# Nanobody substitutions at the interface with a DUF4440 protein

The target was a DUF4440 domain-containing protein from Phyllobacterium.

Target sequence: MTDDFKTFIEKRKVVAQAYVNGDAGPLAKIAVKNFAATFFGPMGAVVEGAREVLGRYELDALSFDAGSESDLEIVHMCANGEIGYWAGFQNARLRMKGRAGTIPMRLRVTEIFRKEEGEWRLIHRHADPLFETKSHGTS

Starting nanobody, numbered sequentially rather than by an antibody scheme: QVQLQESGGGLVQPGGSLRLSCAASGFTISSYDARWYRQAPGEEREFVAFIAPRGSATNYADSVKGRFTISRDNGKNTLYLQMNSLKPEDTAVYFCVAHNLFRPPSWGQGTQVTVSS

In silico complex, binder last:
């Protein structure tokens, strides 16, 4: 696993925070442009194609409001050459336009990245609801 | 068979008004946020207006604030866009969209709005 991918994943966390506050701009900058992309979203959503996936992220982000929080809990990650991934959880408290309060959203997440002109780009995101309580209390 | 159908487009002079309607069928619009987008020839599709599922919040592109009003009638399963003080640069095909985070977005076919003298 390369140090540049570990550094990039810290950036991915910041990108996710912007996204849940309604700003998809940082995510658009790390979205792949020249390779196939996929998004397998909560409750069985499927989006294929780099433009289509980015478009869906932009549509989804417009629903969010300021004051949301997001945390990525990396269970494991690895990079080799031009491919990297992480698997883990996203824990969010979401503010939605037109709704009072926050909505907890806990997701199981796998993301795959590929280098495009020397920069890590998101090519695949799989995110599904976490219904089971994680019993990992030693860290 | 989820469907959105726009109507109410047409030709109007600068300074005029139009009211677009978007009728939903095959699903109940009340659980979706709703939006209007527009696309002029040779341009990318752009956001126009947003309304929350129960109408409690709205948001507009800067270019239309104060002139356009989005609304919804959940009892009639219908969205509206009231367009006042129309300008030539508002000329576009207008699309309605129903969205939530968990399902594919539904797009209408579009209705042409032309603003010219």
């Amino acid at each position: 696993m390369t140090d540049d991918f570990k550094t990039f994943i810290e950036k991915r966390k910041v990108v996710a925070q912007a996204y849940v506050n309604g700003d998809a701009g940082p995510l658009a900058k790390i979205a792949v442009k020249n390779f196939a992309a996929t998004f397998f979203g909560p409750m069985g959503a499927v989006v294929e194609g780099a433009r289509e996936v980015l478009g869906r992220y932009e549509l989804d982000a417009l629903s969010f409001d300021a004051g949301s929080e997001s945390d990525l809990e990396i269970v494991h990650m690895c990079a080799n050459g031009e491919i990297g991934y992480w698997a883990g959880f996203q824990n969010a408290r979401l503010r939605m336009k037109g709704r009072a309060g926050t909505i907890p959203m806990r997701l199981r997440v796998t993301e795959i990245f590929r280098k495009e002109e020397g920069e890590w780009r998101l090519i695949h995101r799989h995110a599904d609801p976490l219904f089971e309580t994680k019993s990992h209390g030693t860290s | 068979q989820v469907q959105l159908q726009e109507s109410g487009g047409g030709l109007v002079q600068p300074g005029g008004s139009l009211r677009l309607s978007c009728a939903a069928s095959g699903f109940t619009i009340s659980s979706y946020d709703a939006r209007w987008y527009r696309q002029a020839p040779g341009e990318e599709r752009e956001f126009v207006a947003f309304i929350a599922p129960r109408g409690s919040a709205t948001n507009y592109a800067d270019s239309v604030k104060g002139r356009f009003t989005i609304s919804r009638d959940n009892g009639k399963n219908t969205l509206y866009l009231q367009m006042n003080s129309l300008k030539p640069e508002d000329t576009a095909v207008y699309f309605c969209v129903a969205h939530n985070l968990f399902r594919p977005p539904s797009w209408g076919q579009g209705t042409q709005v032309t603003v010219s003298s």

Every structure and effect on binding described here was computed, and none was measured.

## CDR3 and CDR2 against the target's helix and loop

The first mutant, L101V with R103T in CDR3, was far less likely to bind than the starting nanobody, by the model. Both original residues had made backbone hydrogen bonds to target R56, and L101 had also rested against target D60, F64 and M96. The mutant could not be placed reliably. Two β-branched side chains may have distorted the loop.

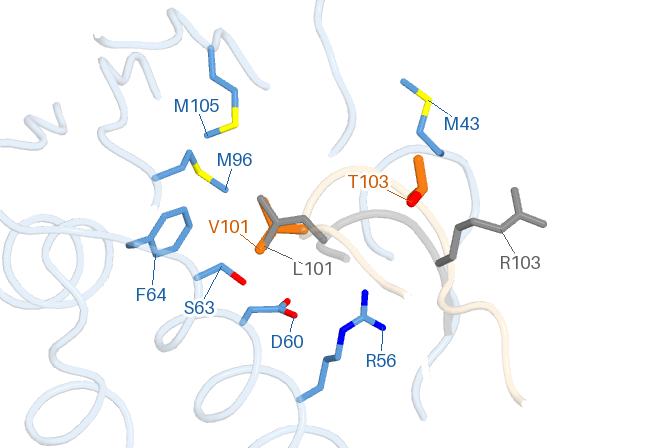
L101V and R103T near target M43, R56, D60, F64 and M96, with old side chains gray, new ones orange and target residues blue. Only one of the repeated predictions is pictured each time, with dashes for its possible hydrogen bonds; a bond that most other predictions lack is treated as absent in the text.

With R35G, S56R, A57P and R103K, predicted affinity decreased sharply, and no dependable complex emerged. In CDR1, R35 had hydrogen-bonded to target S63 and the backbone of L59, while in CDR2, S56 had bonded to the backbone of target G98. Glycine removed the first side chain entirely and proline constrained CDR2, but no single cause could be identified.

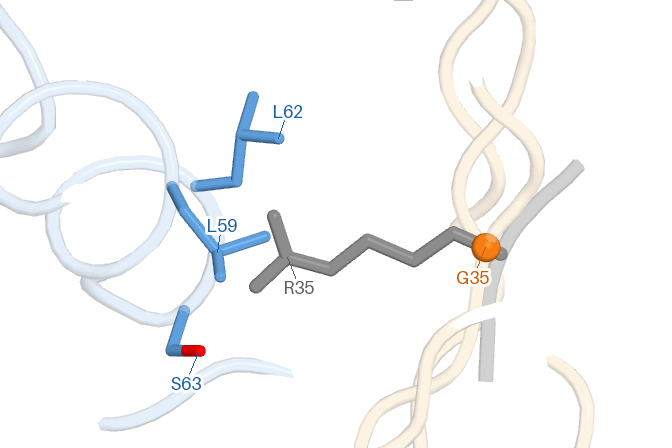
R35G beside target L59, L62 and S63.

S56N alone gave a better predicted binder and became the working design. Asparagine kept serine's hydrogen bond to the backbone of target G98 and also lay against that residue. So small a change in contacts did not establish the reason for the gain.

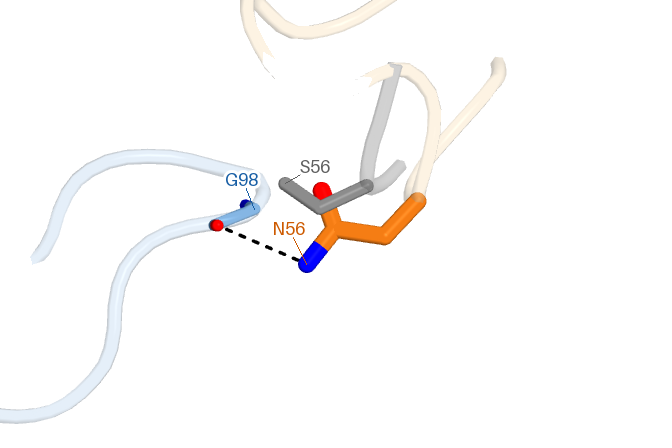
S56N beside target G98.

## CDR1 and the patch around target F64

Combining S31D with L101V lowered predicted affinity. Binder position 31 had no lasting contact in either form. V101 still met target D60, F64 and M96 but lacked the backbone bond to R56. Binder F102 also lost target P42, and binder W107 lost target L59, suggesting that CDR3 had shifted.

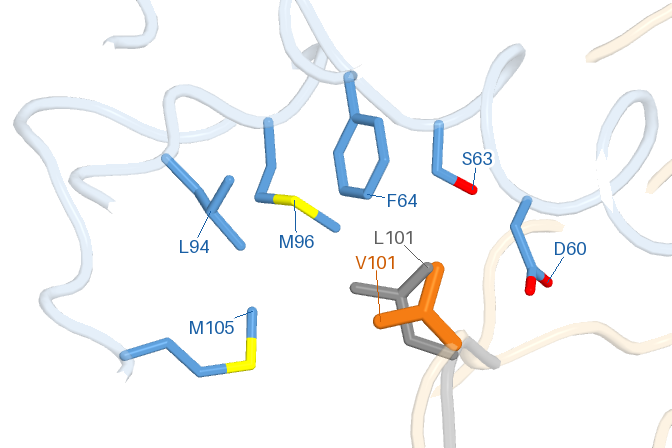
L101V among target D60, S63, F64, L94, M96 and M105.

The mutant carrying R35L, R54G, A57V and L101V was more likely to bind, by the model, and became the working design. L35 gave up arginine's hydrogen bonds but stayed against target L59, a natural nonpolar partner. V57 pressed on target K97 and G98, which alanine had only grazed, and G54 made no lasting contact. Binder D33 gained a salt bridge to target R99, P53 also reached R99, and F50 reached S63.

V101 again lacked the bond to target R56, while binder F102 left target P42 and M43 and binder W107 left L59. A better fit along the target's K97–R99 loop may have outweighed these losses.

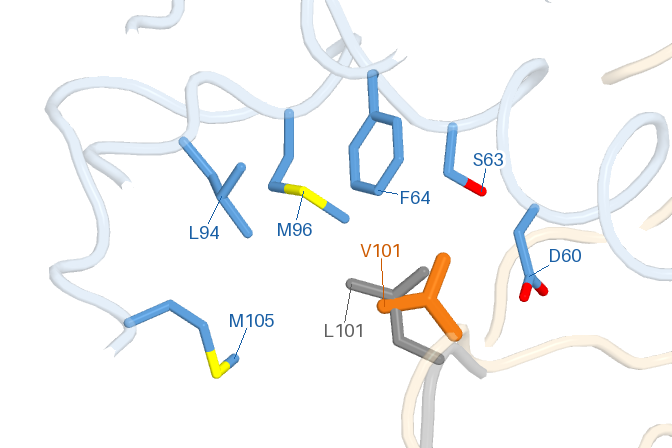
L101V with target D60, F64, M96 and their neighbors.

S31D, D33E, F50D and F102I together made a much poorer predicted binder, with no trustworthy placement. Binder D33 had linked target S63 and R99, F50 had covered L62, S63 and K97, and F102 had touched M105. Replacing the ring at position 50 with a charge, close to a target leucine, was one plausible cost.

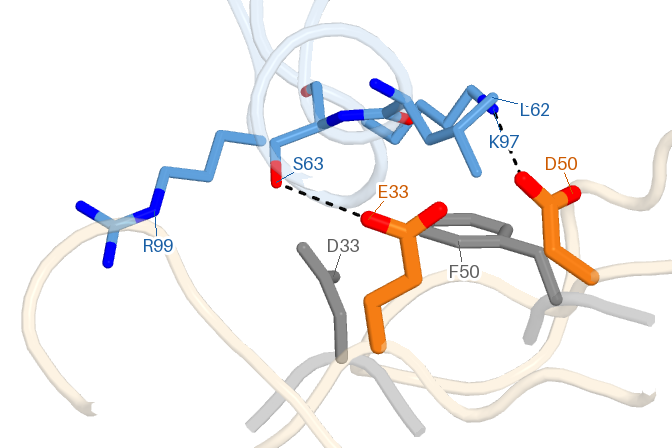
D33E and F50D near target L62, S63, K97 and R99.

Predicted affinity fell steeply with L35R, F50W, V101P and F102Y, and the binding geometry was left uncertain. All four positions had held nonpolar side chains against the target, at L59, L62, F64 and M105 respectively. Added bulk, added polarity or a stiffer CDR3 could each have interfered.

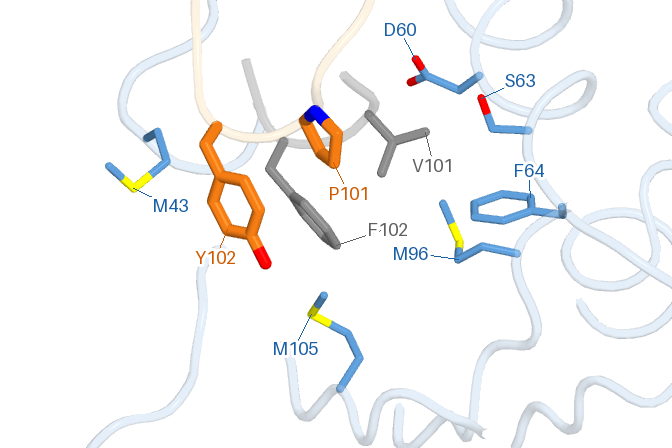
V101P and F102Y, laid onto the earlier design's pose, near target M43, F64, M96 and M105.

Restoring two starting residues, through L35R and V57A, left the nanobody far less likely to bind, by the model. R35 recovered its hydrogen bonds to target L59 and S63, yet A57 only brushed K97 and G98, and binder D33 and P53 both lost target R99. Those recovered bonds apparently could not make up for a looser hold on the loop. Leucine, valine or both mattered, but the pair did not reveal which.

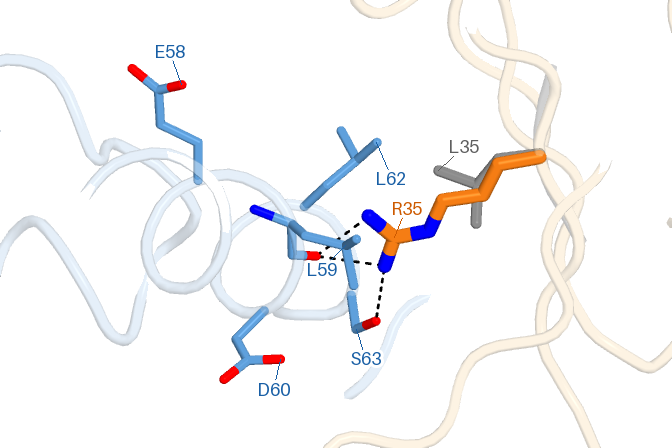
L35R beside target E58, L59, D60, L62 and S63.

## Target M43 and the center of the interface

A34M with R103Y increased predicted affinity, and both were carried into the working design. Y103 kept the backbone bond to target R56 and added contact with M43, whose methionine side chain suits an aromatic ring. Binder position 34 had no lasting contact before or after, although binder S31 gained a backbone hydrogen bond to target R99. The ring offered the more direct explanation, but M34 may have helped by shaping CDR1.

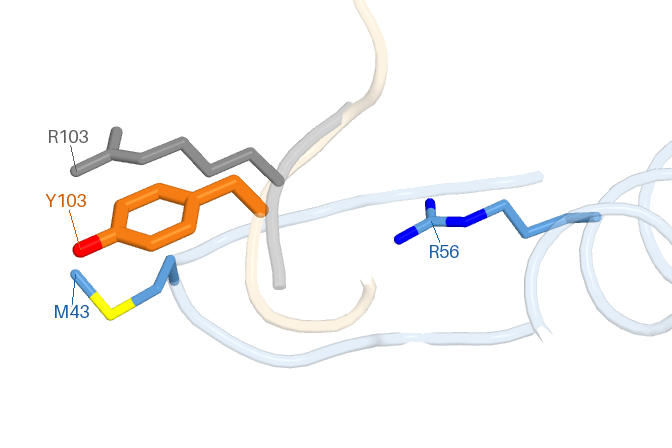
R103Y beside target M43 and R56.

The mutant with Y32E, D33Y, L35E and H99F was a far poorer predicted binder and could not be positioned with confidence. Binder D33 had hydrogen-bonded to target S63, and binder H99 to both D60 and S63. Phenylalanine could not supply histidine's bonds, and E35 put a charge where leucine had met target L59. Either change might have undermined the hold on the helix.

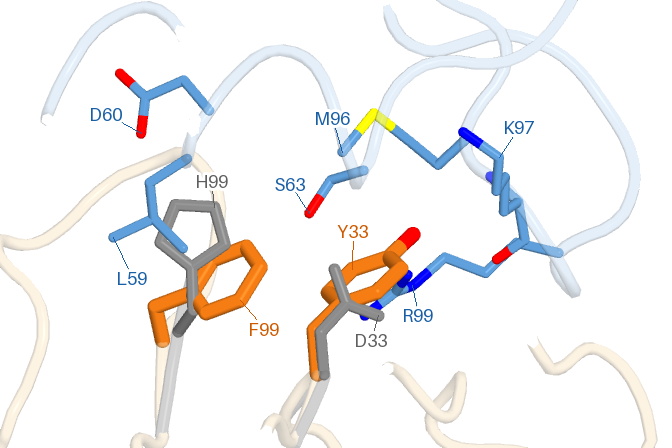
H99F and D33Y, laid onto the earlier design's pose, near target L59, D60, S63 and R99.

On its own, A52V decreased predicted affinity. Valine pressed against target K97 and G98, which alanine had scarcely reached, but binder N56 lost its contacts with G98 and binder S31 its bond to target R99. The extra bulk probably disturbed the fit between CDR2 and the target loop.

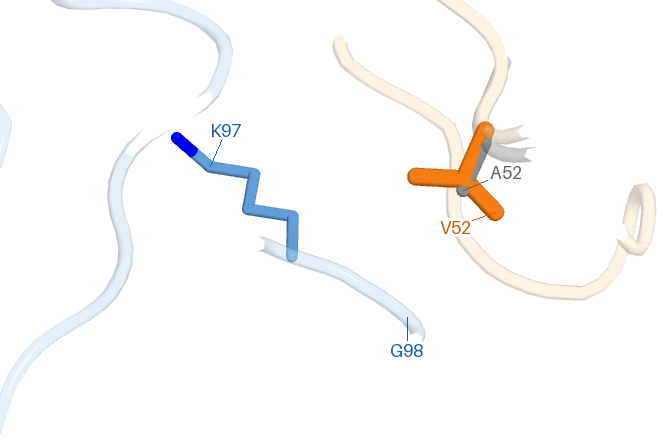
A52V beside target K97 and G98.

L35W, H99Q, F102M and P105M made binding much less likely, by the model, and the nanobody adopted a different pose. W35 moved from target L59 to M96, K97 and R99. Binder Q99 touched target M96, without histidine's bonds to D60 and S63. Binder M102 traded target L94 and M105 for F131, and binder position 105 traded R56 and L59 for S63 and M96. The new contacts seemed a poor exchange for those along the helix.

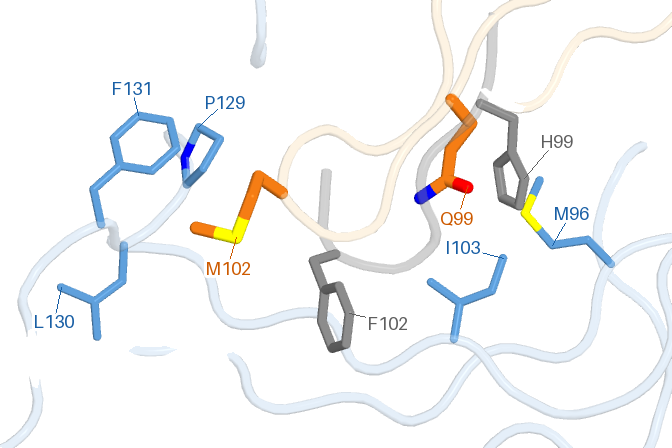
H99Q and F102M, with the old binder laid onto the new pose, near target M96, I103, P129, L130 and F131.

A large decrease in predicted affinity followed P53Y, H99Y, V101H and F102Y, with no reliable structure to inspect. Binder P53 had rested on target R99, and the three CDR3 residues had spanned the helix and the patch formed by target F64, L94, M96 and M105. Larger side chains with polar groups may have crowded this mostly nonpolar patch.

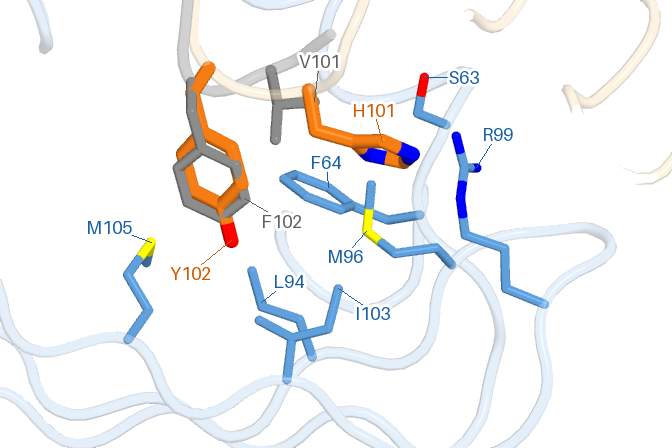
F102Y and V101H, laid onto the earlier design's pose, near target F64, L94, M96 and M105.

## The rim of the interface

S30D left predicted affinity essentially unchanged and was not kept. Neither serine nor aspartate at this CDR1 position made a lasting contact with the target.

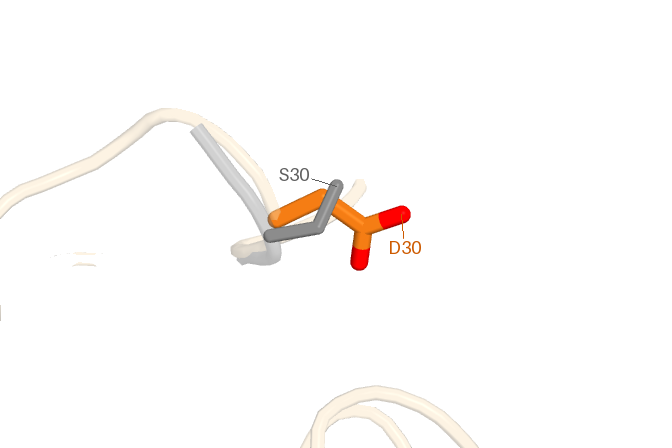
S30D, with no target residue close enough to be drawn.

The Y103F mutant was about as likely to bind as the working design, by the model, so tyrosine stayed. Phenylalanine preserved both the contact with target M43 and the backbone bond to R56, suggesting that the hydroxyl contributed little.

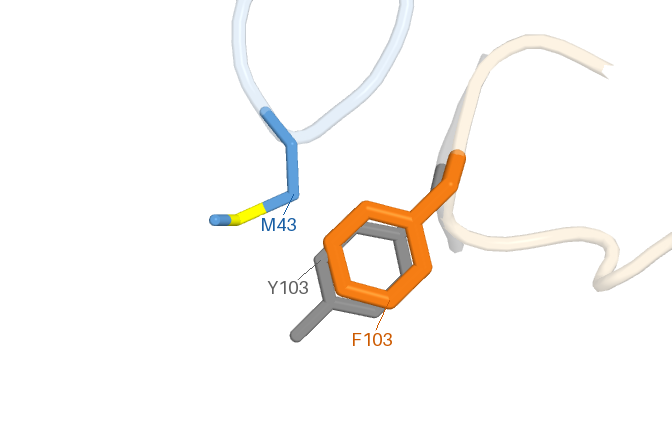
Y103F beside target M43.

V57G produced a poorer predicted binder. Glycine lost valine's contacts with target K97 and G98, and neighboring binder N56 also came away from G98. Valine probably both filled space against the loop and steadied CDR2.

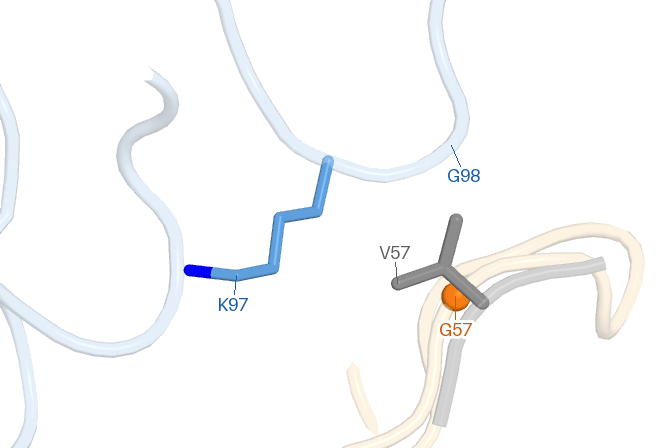
V57G beside target K97 and G98.

S30D with N56D made no appreciable difference to predicted affinity, and the working design was retained. Binder D30 again had no lasting contact, while D56 lost asparagine's hydrogen bond and contact with target G98. The contacts did not explain why this was tolerated, but the bond appeared dispensable.

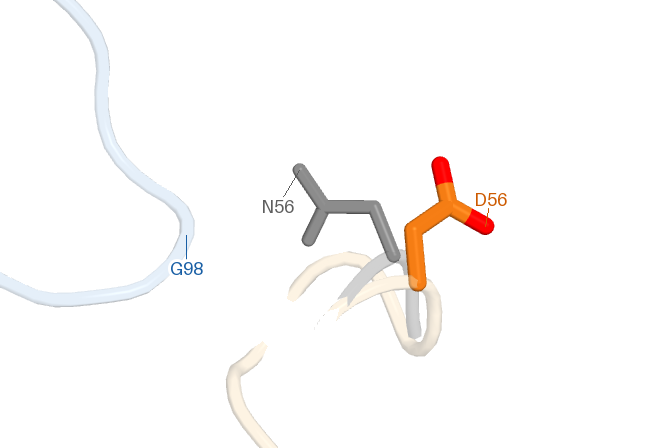
N56D beside target G98.

## What the predictions favored

The best design carried A34M, R35L, R54G, S56N, A57V, L101V and R103Y. It was a far better predicted binder than the starting nanobody, with a confidently modelled interface.

Final nanobody: QVQLQESGGGLVQPGGSLRLSCAASGFTISSYDMLWYRQAPGEEREFVAFIAPGGNVTNYADSVKGRFTISRDNGKNTLYLQMNSLKPEDTAVYFCVAHNVFYPPSWGQGTQVTVSS

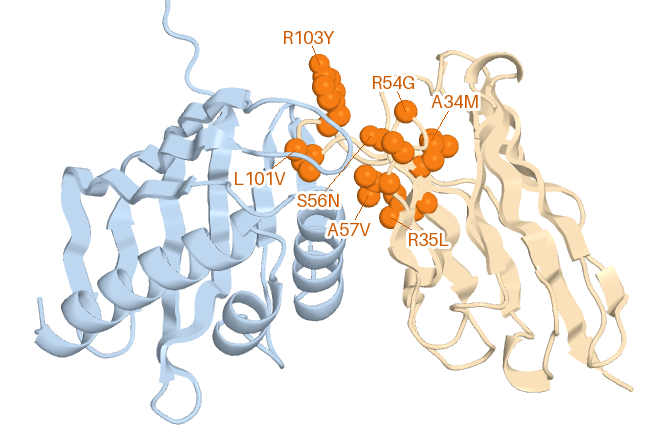
The final complex, with the target pale blue, the binder pale orange and side chains that differ from the start as orange spheres.

Along the target's helix, the predictions favored nonpolar cover around a polar center. Binder L35, Y37 and P105 surrounded target L59, while binder F47 and F50 covered L62. Binder H99 hydrogen-bonded to target D60 and S63, and binder D33 to S63. Framework E44 added a salt bridge to target R51, though its value was never tested.

Beside the helix, the favored CDR3 was hydrophobic, with V101 against target F64 and M96, F102 against L94 and M105, and P104 against A45. Either tyrosine or phenylalanine served at binder position 103, next to target M43.

Against the target's K97–R99 loop, the predictions favored a close fit of modest side chains: alanine over valine at binder position 52, valine over glycine at 57, and asparagine over serine at 56. Aspartate was also tolerated at 56, and at position 30 on the rim.

The changes to avoid, by the model, were added bulk at binder position 52, loss of the side chain at 57, and the return to R35 with A57. Every mutant that replaced binder D33, F50, H99 or F102 was also a much poorer predicted binder. Each carried several substitutions, however, so the predictions favored keeping these residues without showing that any one was essential.